Mutations in an antibody Fv modelled against Pseudomonas RhaR

A glutamate on a short loop between two helices, with further glutamates on either side, marks the site addressed here on RhaR, a helix-turn-helix transcriptional activator from Pseudomonas. The sequence shown may be a single domain of the protein.

Target sequence: MAYSQQNAARATVTPTPKKNAGGLSPQRERLVKQLILERLGETLEVTELANACSLSRSHFSRAFKCSTGLSPQEWIREQRINRAKLLIQHTDLSLTQISLECGFCDQAHFCHMFTRSEGINPFAWRCRTVRAISHATR

Starting design: VH: EVQLVQSGAEVKKPGASVKVSCKASGYLFTLYRIYWVRQAPGQGLEWIGEISPYFLSTNFNEKFKSRATLTVDTSTSTAYLELSSLRSEDTAVYYCARRSMTEYWGQGTLVTVSS VL: DIQMTQSPSSLSASVGDRVTITCKASQNIGNNGAWFQQKPGKAPKGLIRSATTLQSGVPSRFSGSGSGTDFTLTISSLQPEDFATYYCQQRYLNSLTFGQGTKVEIK

This is the structural model for those sequences.
Amino acid sequence: MAYSQQNAARATVTPTPKKNAGGLSPQRERLVKQLILERLGETLEVTELANACSLSRSHFSRAFKCSTGLSPQEWIREQRINRAKLLIQHTDLSLTQISLECGFCDQAHFCHMFTRSEGINPFAWRCRTVRAISHATR
Amino acid sequence: EVQLVQSGAEVKKPGASVKVSCKASGYLFTLYRIYWVRQAPGQGLEWIGEISPYFLSTNFNEKFKSRATLTVDTSTSTAYLELSSLRSEDTAVYYCARRSMTEYWGQGTLVTVSS
Amino acid sequence: DIQMTQSPSSLSASVGDRVTITCKASQNIGNNGAWFQQKPGKAPKGLIRSATTLQSGVPSRFSGSGSGTDFTLTISSLQPEDFATYYCQQRYLNSLTFGQGTKVEIK
Repeated sequence: MAYSQQNAARATVTPTPKKNAGGLSPQRERLVKQLILERLGETLEVTELANACSLSRSHFSRAFKCSTGLSPQEWIREQRINRAKLLIQHTDLSLTQISLECGFCDQAHFCHMFTRSEGINPFAWRCRTVRAISHATR
Repeated sequence: EVQLVQSGAEVKKPGASVKVSCKASGYLFTLYRIYWVRQAPGQGLEWIGEISPYFLSTNFNEKFKSRATLTVDTSTSTAYLELSSLRSEDTAVYYCARRSMTEYWGQGTLVTVSS
Repeated sequence: DIQMTQSPSSLSASVGDRVTITCKASQNIGNNGAWFQQKPGKAPKGLIRSATTLQSGVPSRFSGSGSGTDFTLTISSLQPEDFATYYCQQRYLNSLTFGQGTKVEIK
């Protein structure tokens, strides 16, 4: 409650990005992030996202990176990895099923991207997660 | 396994409302949009709208926007379609489907509107 | 409000025939086309997603092609179980639209 007022003196590090020449409006940013999060398991073209914002592909990509710090494709991959971690933690789906549900073209690509993101492969990551949750595995 | 199980057939009079349920199982309900489709006798498939269980956001076919309501109950993993001000041309089989790479459909719910 | 214009509306074919069904979108939808099969009294069954990708468990005699506005479903050698109604669908962004359907009948 009173926490937000303690950061007023540091408002130059703005939590809401100011409208500069390259950024997305808050409305467009919400729209496109929601669209990405709801479509992770599908093929999702950057041109489609740009069209949803009524921007050209090049303008959209630059504005998205300005607003989020990541290109649209980098941001999508990050969300797909986050989705995969969620499915590993909360379901018994195979890694093949998880890669498909998260929109990766194949398990090999999924494993490479996951390892790059998390530092260990998804099989090892799952084993670590299962061990942390339960000792009932015999 | 993923399943979508819909409520049973309904018979309604013109001007009434109907509420069709779609109970999901076998997956994380909030991760996928649910969309609704109907099919009148001898006719093609017609999209009604869709809902995100996570964001609670909806998109509608303009034809239905004023009469259709889409809701979810995440505690029971159930999606609902409510259609109001029913007319005889609303007689159809109503389907729910999960919007995803792998297609899963409910079994359909026949709604008959007759006086 | 994207229209999907499907043709033909019906066709008669024999077992073993090559069947081609086409669908035209009113605007560019990239690869956001899908194809469904429906038999009487049953829910639709997905055949093709993302314009060209075969759904799990669908026989390899089914194929999809196209992108943008023009999409094609091909059955390379029609089997007795393939007599059904086929629908194209677009799922571009926040809308869905089905084609009118193509009834494939035994000749």

All structures and outcomes below come from computation, and none has been measured in the laboratory. Numbering is sequential along each chain. Antibody residues are marked heavy or light, and unmarked residues belong to the target.

The loop glutamate is Glu42. Together with Glu38, Glu45, Glu48 and Glu101 it makes the site largely acidic, although Arg39 and Arg83 also lie there, the latter on the same helix as Leu86 and Leu87. In the starting model, heavy Arg33, Arg98 and Arg99 form salt bridges with Glu38, Glu101 and Glu42, respectively, while the light chain meets the region around Glu48. Each mutant is built on and compared with the working design, the best obtained up to that point.

1. Heavy L31W, Y32F and M101N together are predicted to stabilize the complex greatly. In CDR-H1, heavy Leu31 packs only against Arg83, whereas the tryptophan also covers Leu86 and Leu87 and makes a backbone hydrogen bond to Arg83. Heavy Phe32 gives up the tyrosine's hydrogen bond to Glu101 and instead rests against that residue and Gly41. In CDR-H3, heavy Asn101 replaces the methionine's packing on Gly41 with a backbone-to-backbone hydrogen bond, lies against Glu42 and bonds to the Thr43 backbone. A broad ring plausibly suits the leucine patch, and a small polar residue the loop, but the pose also shifts and the gain cannot be assigned to one mutation. This mutant becomes the working design.

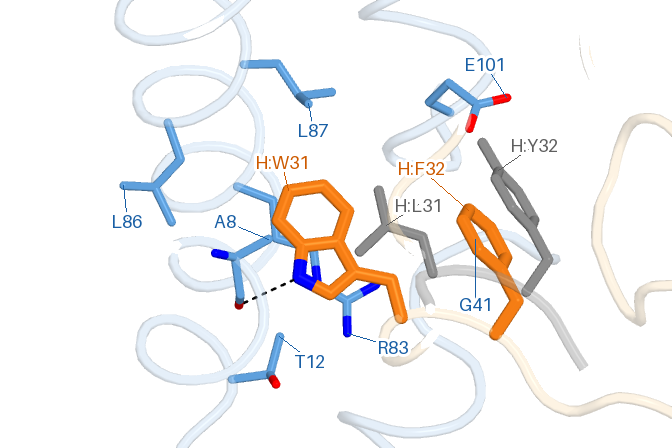
Heavy L31W and Y32F near Gly41, Arg83, Leu86, Leu87 and Glu101, with old side chains in gray, new ones in orange and target residues in blue. These views use one predicted model apiece and draw its polar contacts as dashes; some don't hold up in repeat predictions, and the text doesn't count them.

2. Combining the reversion heavy W31L with light N31S gives a mutant that is inferior by the score. The leucine retains both the backbone hydrogen bond and the packing at Arg83 but does not reach Leu86 or Leu87. Light Ser31 still hydrogen bonds to Glu45, now through the backbone as well, though without the asparagine's packing. Since the polar contacts survive, reduced surface coverage is the likelier cause, and either mutation may contribute. Neither is kept.

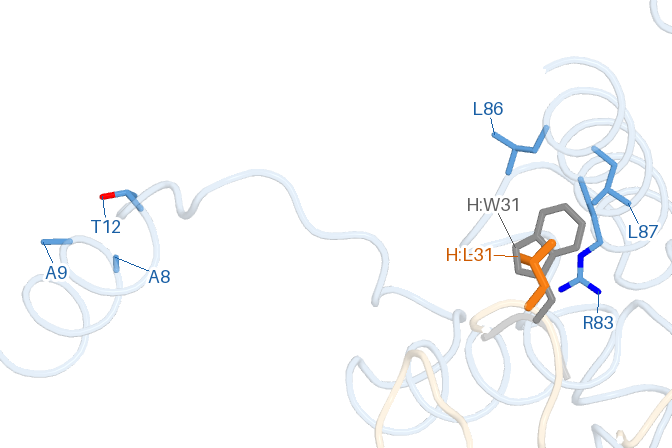
Heavy W31L beside Arg83, Leu86 and Leu87.

3. Light R49S, L93P and N94Q are predicted to destabilize the complex. Light Arg49, in the framework, and light Asn94 have only marginal contacts, and their replacements have no persistent ones. The larger change is in CDR-L3, where light Leu93 packs against Glu48 and Ala52 and bonds to Glu48 through its backbone. Proline, which lacks an amide hydrogen and restricts the backbone, merely grazes Arg39 and Glu48. Light Asn31 also loses its hydrogen bond to Glu45. The proline is the main suspect, although it is not tested alone, and the working design stands.

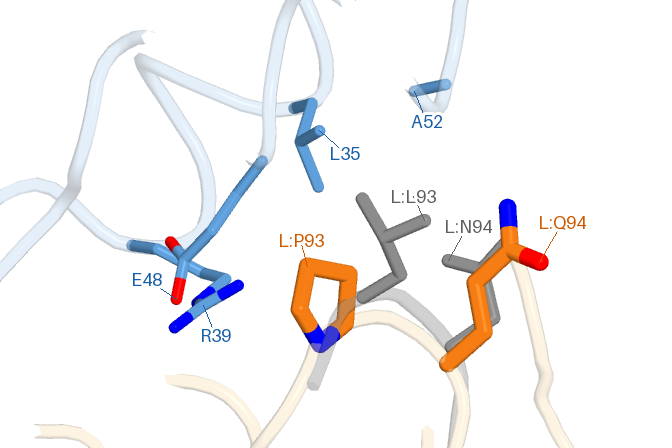
Light L93P and N94Q with Leu35, Arg39, Glu48 and Ala52.

4. Heavy L28S leaves the predicted stability essentially unchanged. The leucine packs on Leu87, whereas the serine makes no lasting contact, and light Leu93 also slips off Ala52. These hydrophobic contacts at the edges of the interface appear to contribute little, perhaps in part because heavy Trp31 already covers Leu87. The leucine is retained.

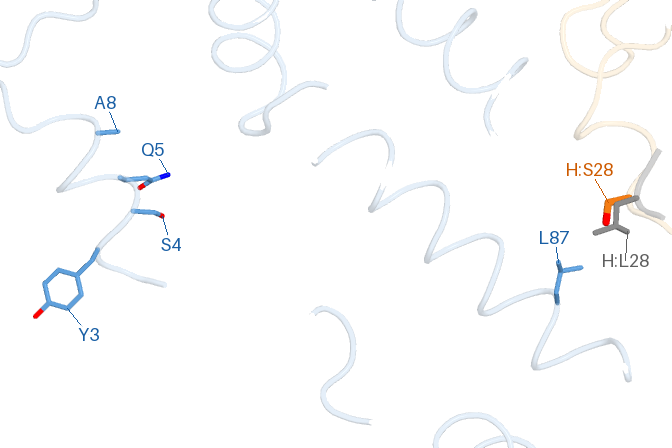
Heavy L28S near Leu87 and the N-terminal residues Tyr3, Ser4, Gln5 and Ala8.

5. The mutant carrying heavy R99Y with light Y92K and L93K is far inferior by the score. In the working design, heavy Arg99 forms a salt bridge with Glu42 and packs against Arg39 despite their like charges. Light Tyr92 and Leu93 both lie against Glu48, with the tyrosine also bonding to Asn51. The mutant cannot be placed reliably on the target, so its contacts are unknown. Lysines might seem suited to an acidic site, but here they evidently fail to make up for the side chains removed. The mutations are discarded.

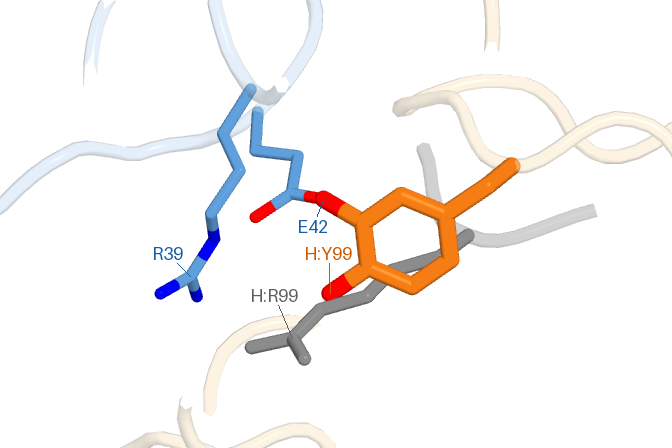
Heavy R99Y with Arg39 and Glu42.

6. On its own, heavy R98V is predicted to destabilize the complex severely. The arginine, at the base of CDR-H3, forms a salt bridge with Glu101 that a short, uncharged valine cannot make, and the mutant yields no trustworthy pose. This single substitution shows that the model depends on heavy Arg98, which stays. The charge pair is the obvious explanation, although an arginine at this position may also support the shape of its own loop.

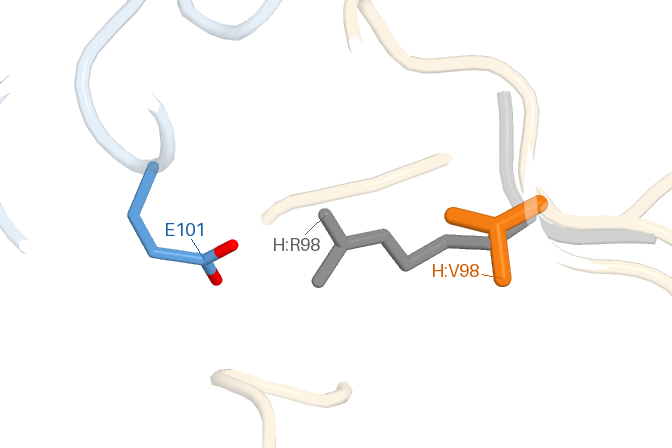
Heavy R98V and Glu101, with the mutant laid onto the pose of the earlier design.

7. With heavy L28P, heavy R99G and light L93G, the design is much inferior by the score. The mutations remove the side chains that meet Leu87, Glu42 and the Glu48–Ala52 surface, respectively, and no dependable binding arrangement emerges. Mutant 4 suggests that the first of these contacts is dispensable. The lost salt bridge and the flexibility of a glycine in each CDR3 are more probable causes, though proline could also distort CDR-H1. None is carried forward.

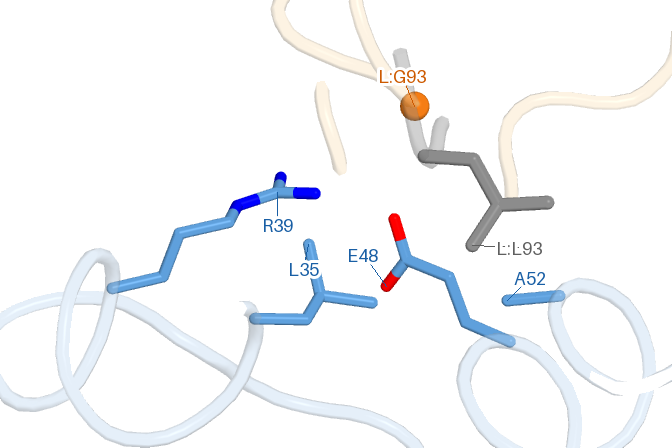
Light L93G with Leu35, Arg39, Glu48 and Ala52.

8. Heavy N101Y is predicted to destabilize the complex. The tyrosine preserves the hydrogen bonds to the Gly41 and Thr43 backbones, adds another to Thr43 and extends the packing from Glu42 to Gly41, Thr43 and Gly103. The local contacts therefore do not explain the result. Elsewhere, light Asn31 stops packing on Glu45 and light Leu93 on Ala52, which may mean that the bulky ring is accommodated at the expense of the overall fit. Heavy Asn101 remains.

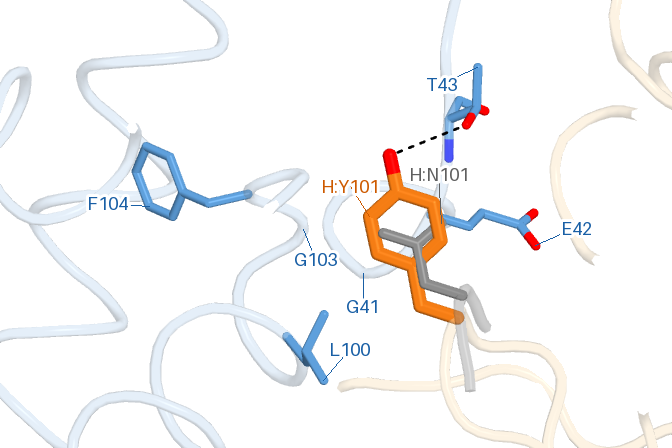
Heavy N101Y among Gly41, Glu42, Thr43, Leu100, Gly103 and Phe104.

9. Heavy W31L, Y54K and F55Y produce a design that is inferior by the score. The leucine touches Arg83 and Leu87 but misses Leu86. In CDR-H2, heavy Tyr54 only brushes Ala9, and the lysine finds no regular partner. Heavy Tyr55 keeps the phenylalanine's packing on Gln34 and Glu38 but loses Leu37, while heavy Ser57 loses its bond to Gln34. The shared result with mutant 2 supports a preference for tryptophan at heavy position 31, though both comparisons include other changes. The working design is unaltered.

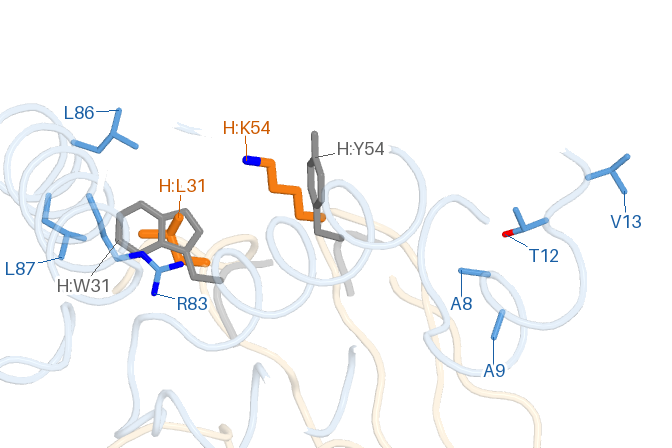
Heavy W31L and Y54K near Ala9, Thr12, Arg83, Leu86 and Leu87.

10. Heavy E103Q with light G30L is predicted to stabilize the complex. Light Gly30, in CDR-L1, has no sustained contact, whereas the leucine packs against Thr47 and Glu48. Neither glutamate nor glutamine at heavy position 103 engages the target, but removing a negative charge could ease the approach to an acidic surface. Either effect may account for the gain, and both mutations enter the working design.

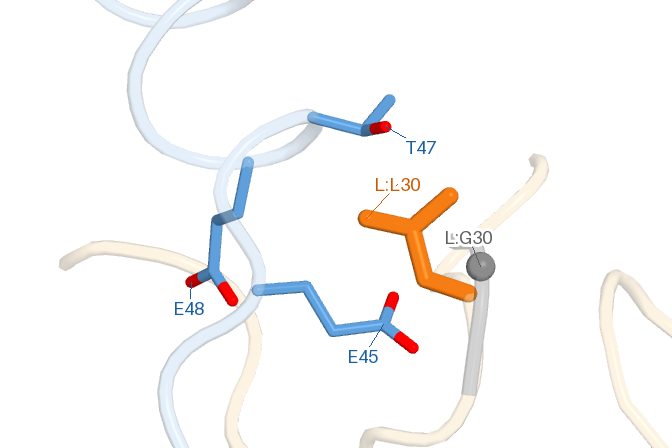
Light G30L with Glu45, Thr47 and Glu48.

11. A large destabilization is predicted for heavy R33F with S52R. The phenylalanine still packs on Glu38 but cannot form the arginine's salt bridge. Heavy Arg52 lies against Glu38, as the serine does, and bonds to the Leu37 backbone, but it makes no replacement salt bridge and brings its charge close to Arg83. Relocating the positive charge thus appears to exchange an attraction for a repulsion. The pair is rejected.

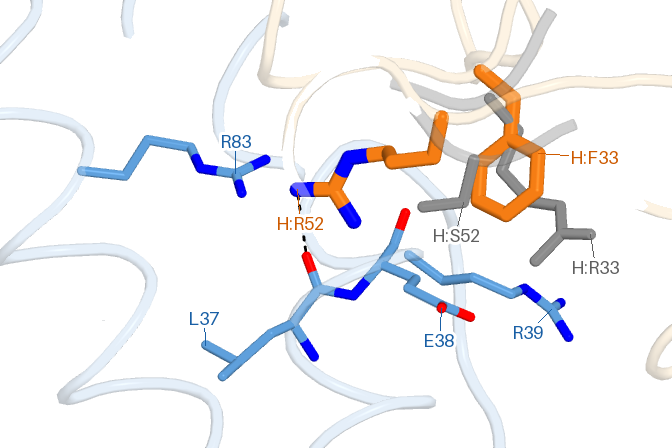
Heavy S52R and R33F with Leu37, Glu38, Arg39 and Arg83.

12. Heavy Y54L with the reversion light L30G is about level with the working design by the score. Heavy Tyr54 has no persistent contact here, and the leucine only grazes Leu37. The glycine gives up the packing on Thr47 and Glu48, while light Asn31 gains a backbone hydrogen bond to Glu45. Unless these changes offset one another, light Leu30 matters less than its contacts suggest, and heavy E103Q may have contributed to the gain in mutant 10. Neither mutation is adopted.

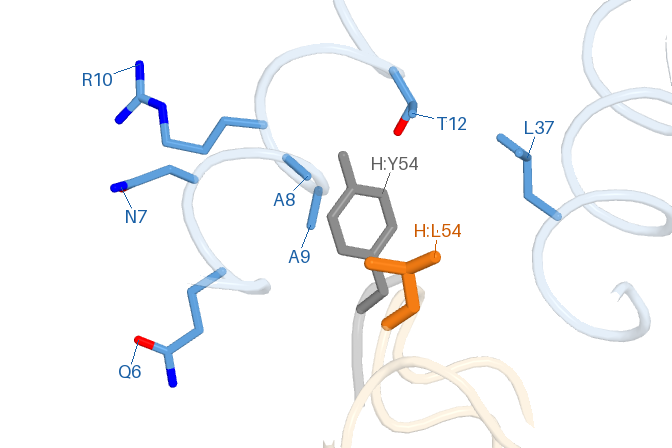
Heavy Y54L near Leu37 and the N-terminal residues Gln6 to Arg10 and Thr12.

13. The single mutation heavy R33K is superior by the score. Like the arginine, the lysine packs against Glu38 and forms a salt bridge with it, so the contacts do not account for the difference. Its smaller charged group may fit the space more easily. Together with mutant 11, the result suggests that this position favors a positive charge. Heavy Lys33 joins the working design.

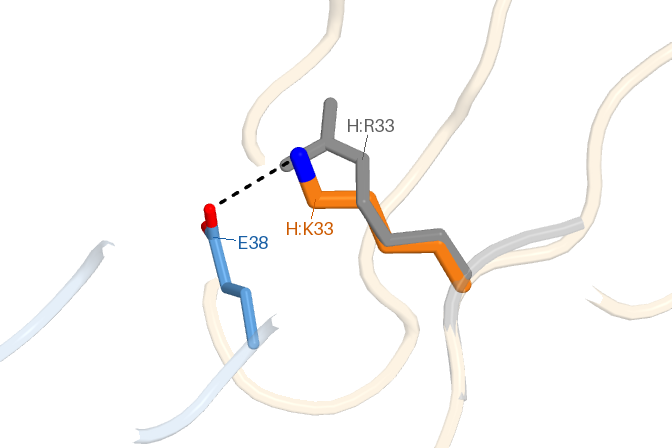
Heavy R33K and Glu38.

14. Heavy R99Y, heavy N101S and light R91M are predicted to destabilize the complex strongly. Heavy Arg99 and light Arg91 each form a salt bridge with Glu42, and their uncharged replacements make only glancing contact. Heavy Ser101 keeps the backbone pairing with Gly41 and bonds to the Leu100 backbone, but leaves Glu42 and Thr43. Heavy Trp31 also loses its backbone bond to Arg83. Depriving Glu42 of both positive partners is the most likely cause, consistent with mutants 5 and 7, although heavy Arg99 is never changed alone. These mutations are not kept.

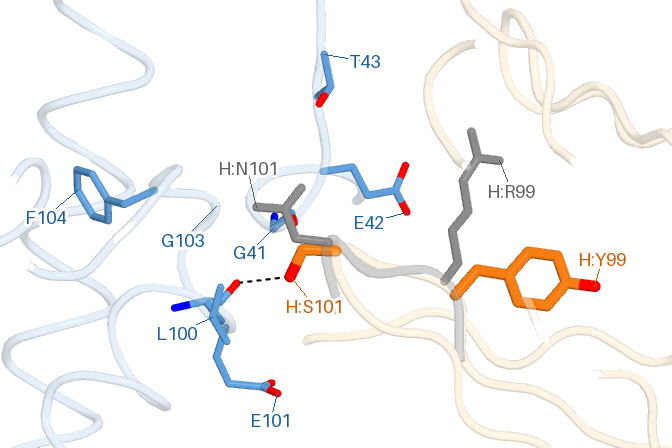
Heavy N101S and R99Y with Gly41, Glu42, Thr43, Leu100 and Glu101.

15. Light L30M neither stabilizes nor destabilizes the modelled complex appreciably. Methionine packs on Thr47 and Glu48 just as leucine does, and heavy Asn101 loses its hydrogen bond to the Thr43 backbone without evident cost. As in mutant 12, light position 30 appears tolerant. The leucine stays.

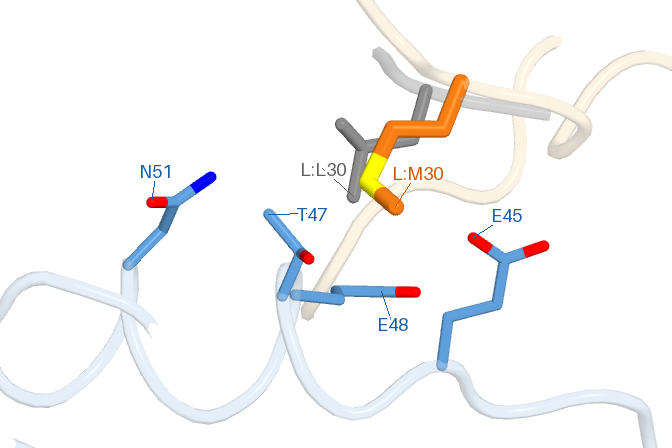
Light L30M with Glu45, Thr47, Glu48 and Asn51.

The best design overall is mutant 13, which carries heavy L31W, Y32F, R33K, M101N and E103Q, and light G30L. It is far superior to the starting design by the score, and its interface is predicted with confidence.

Final design: VH: EVQLVQSGAEVKKPGASVKVSCKASGYLFTWFKIYWVRQAPGQGLEWIGEISPYFLSTNFNEKFKSRATLTVDTSTSTAYLELSSLRSEDTAVYYCARRSNTQYWGQGTLVTVSS VL: DIQMTQSPSSLSASVGDRVTITCKASQNILNNGAWFQQKPGKAPKGLIRSATTLQSGVPSRFSGSGSGTDFTLTISSLQPEDFATYYCQQRYLNSLTFGQGTKVEIK

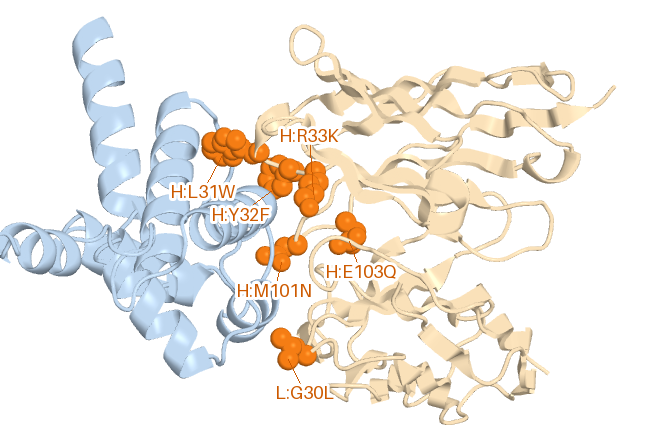
The whole final complex, with the target in pale blue, the antibody in pale orange and the side chains that differ from the start as orange spheres.

For this target, the predictions favor positive side chains placed directly against the glutamates: heavy Arg98 at Glu101, heavy Arg99 and light Arg91 at Glu42, and heavy position 33 at Glu38, where lysine is preferred to arginine. Around these pairs they favor tryptophan at heavy position 31 across Arg83, Leu86 and Leu87, and asparagine over tyrosine at heavy position 101 along the Gly41–Thr43 loop. The better models also retain heavy Phe55 against Gln34, Leu37 and Glu38, and light Tyr92 and Leu93 against Glu48, though these are tested only in combination. Heavy positions 28 and 54 and light position 30 appear to allow variation. The predictions argue against removing the salt bridges, adding a positive charge near Arg83, placing proline or glycine at light position 93, and adding bulk at the Gly41 loop merely to make more contacts.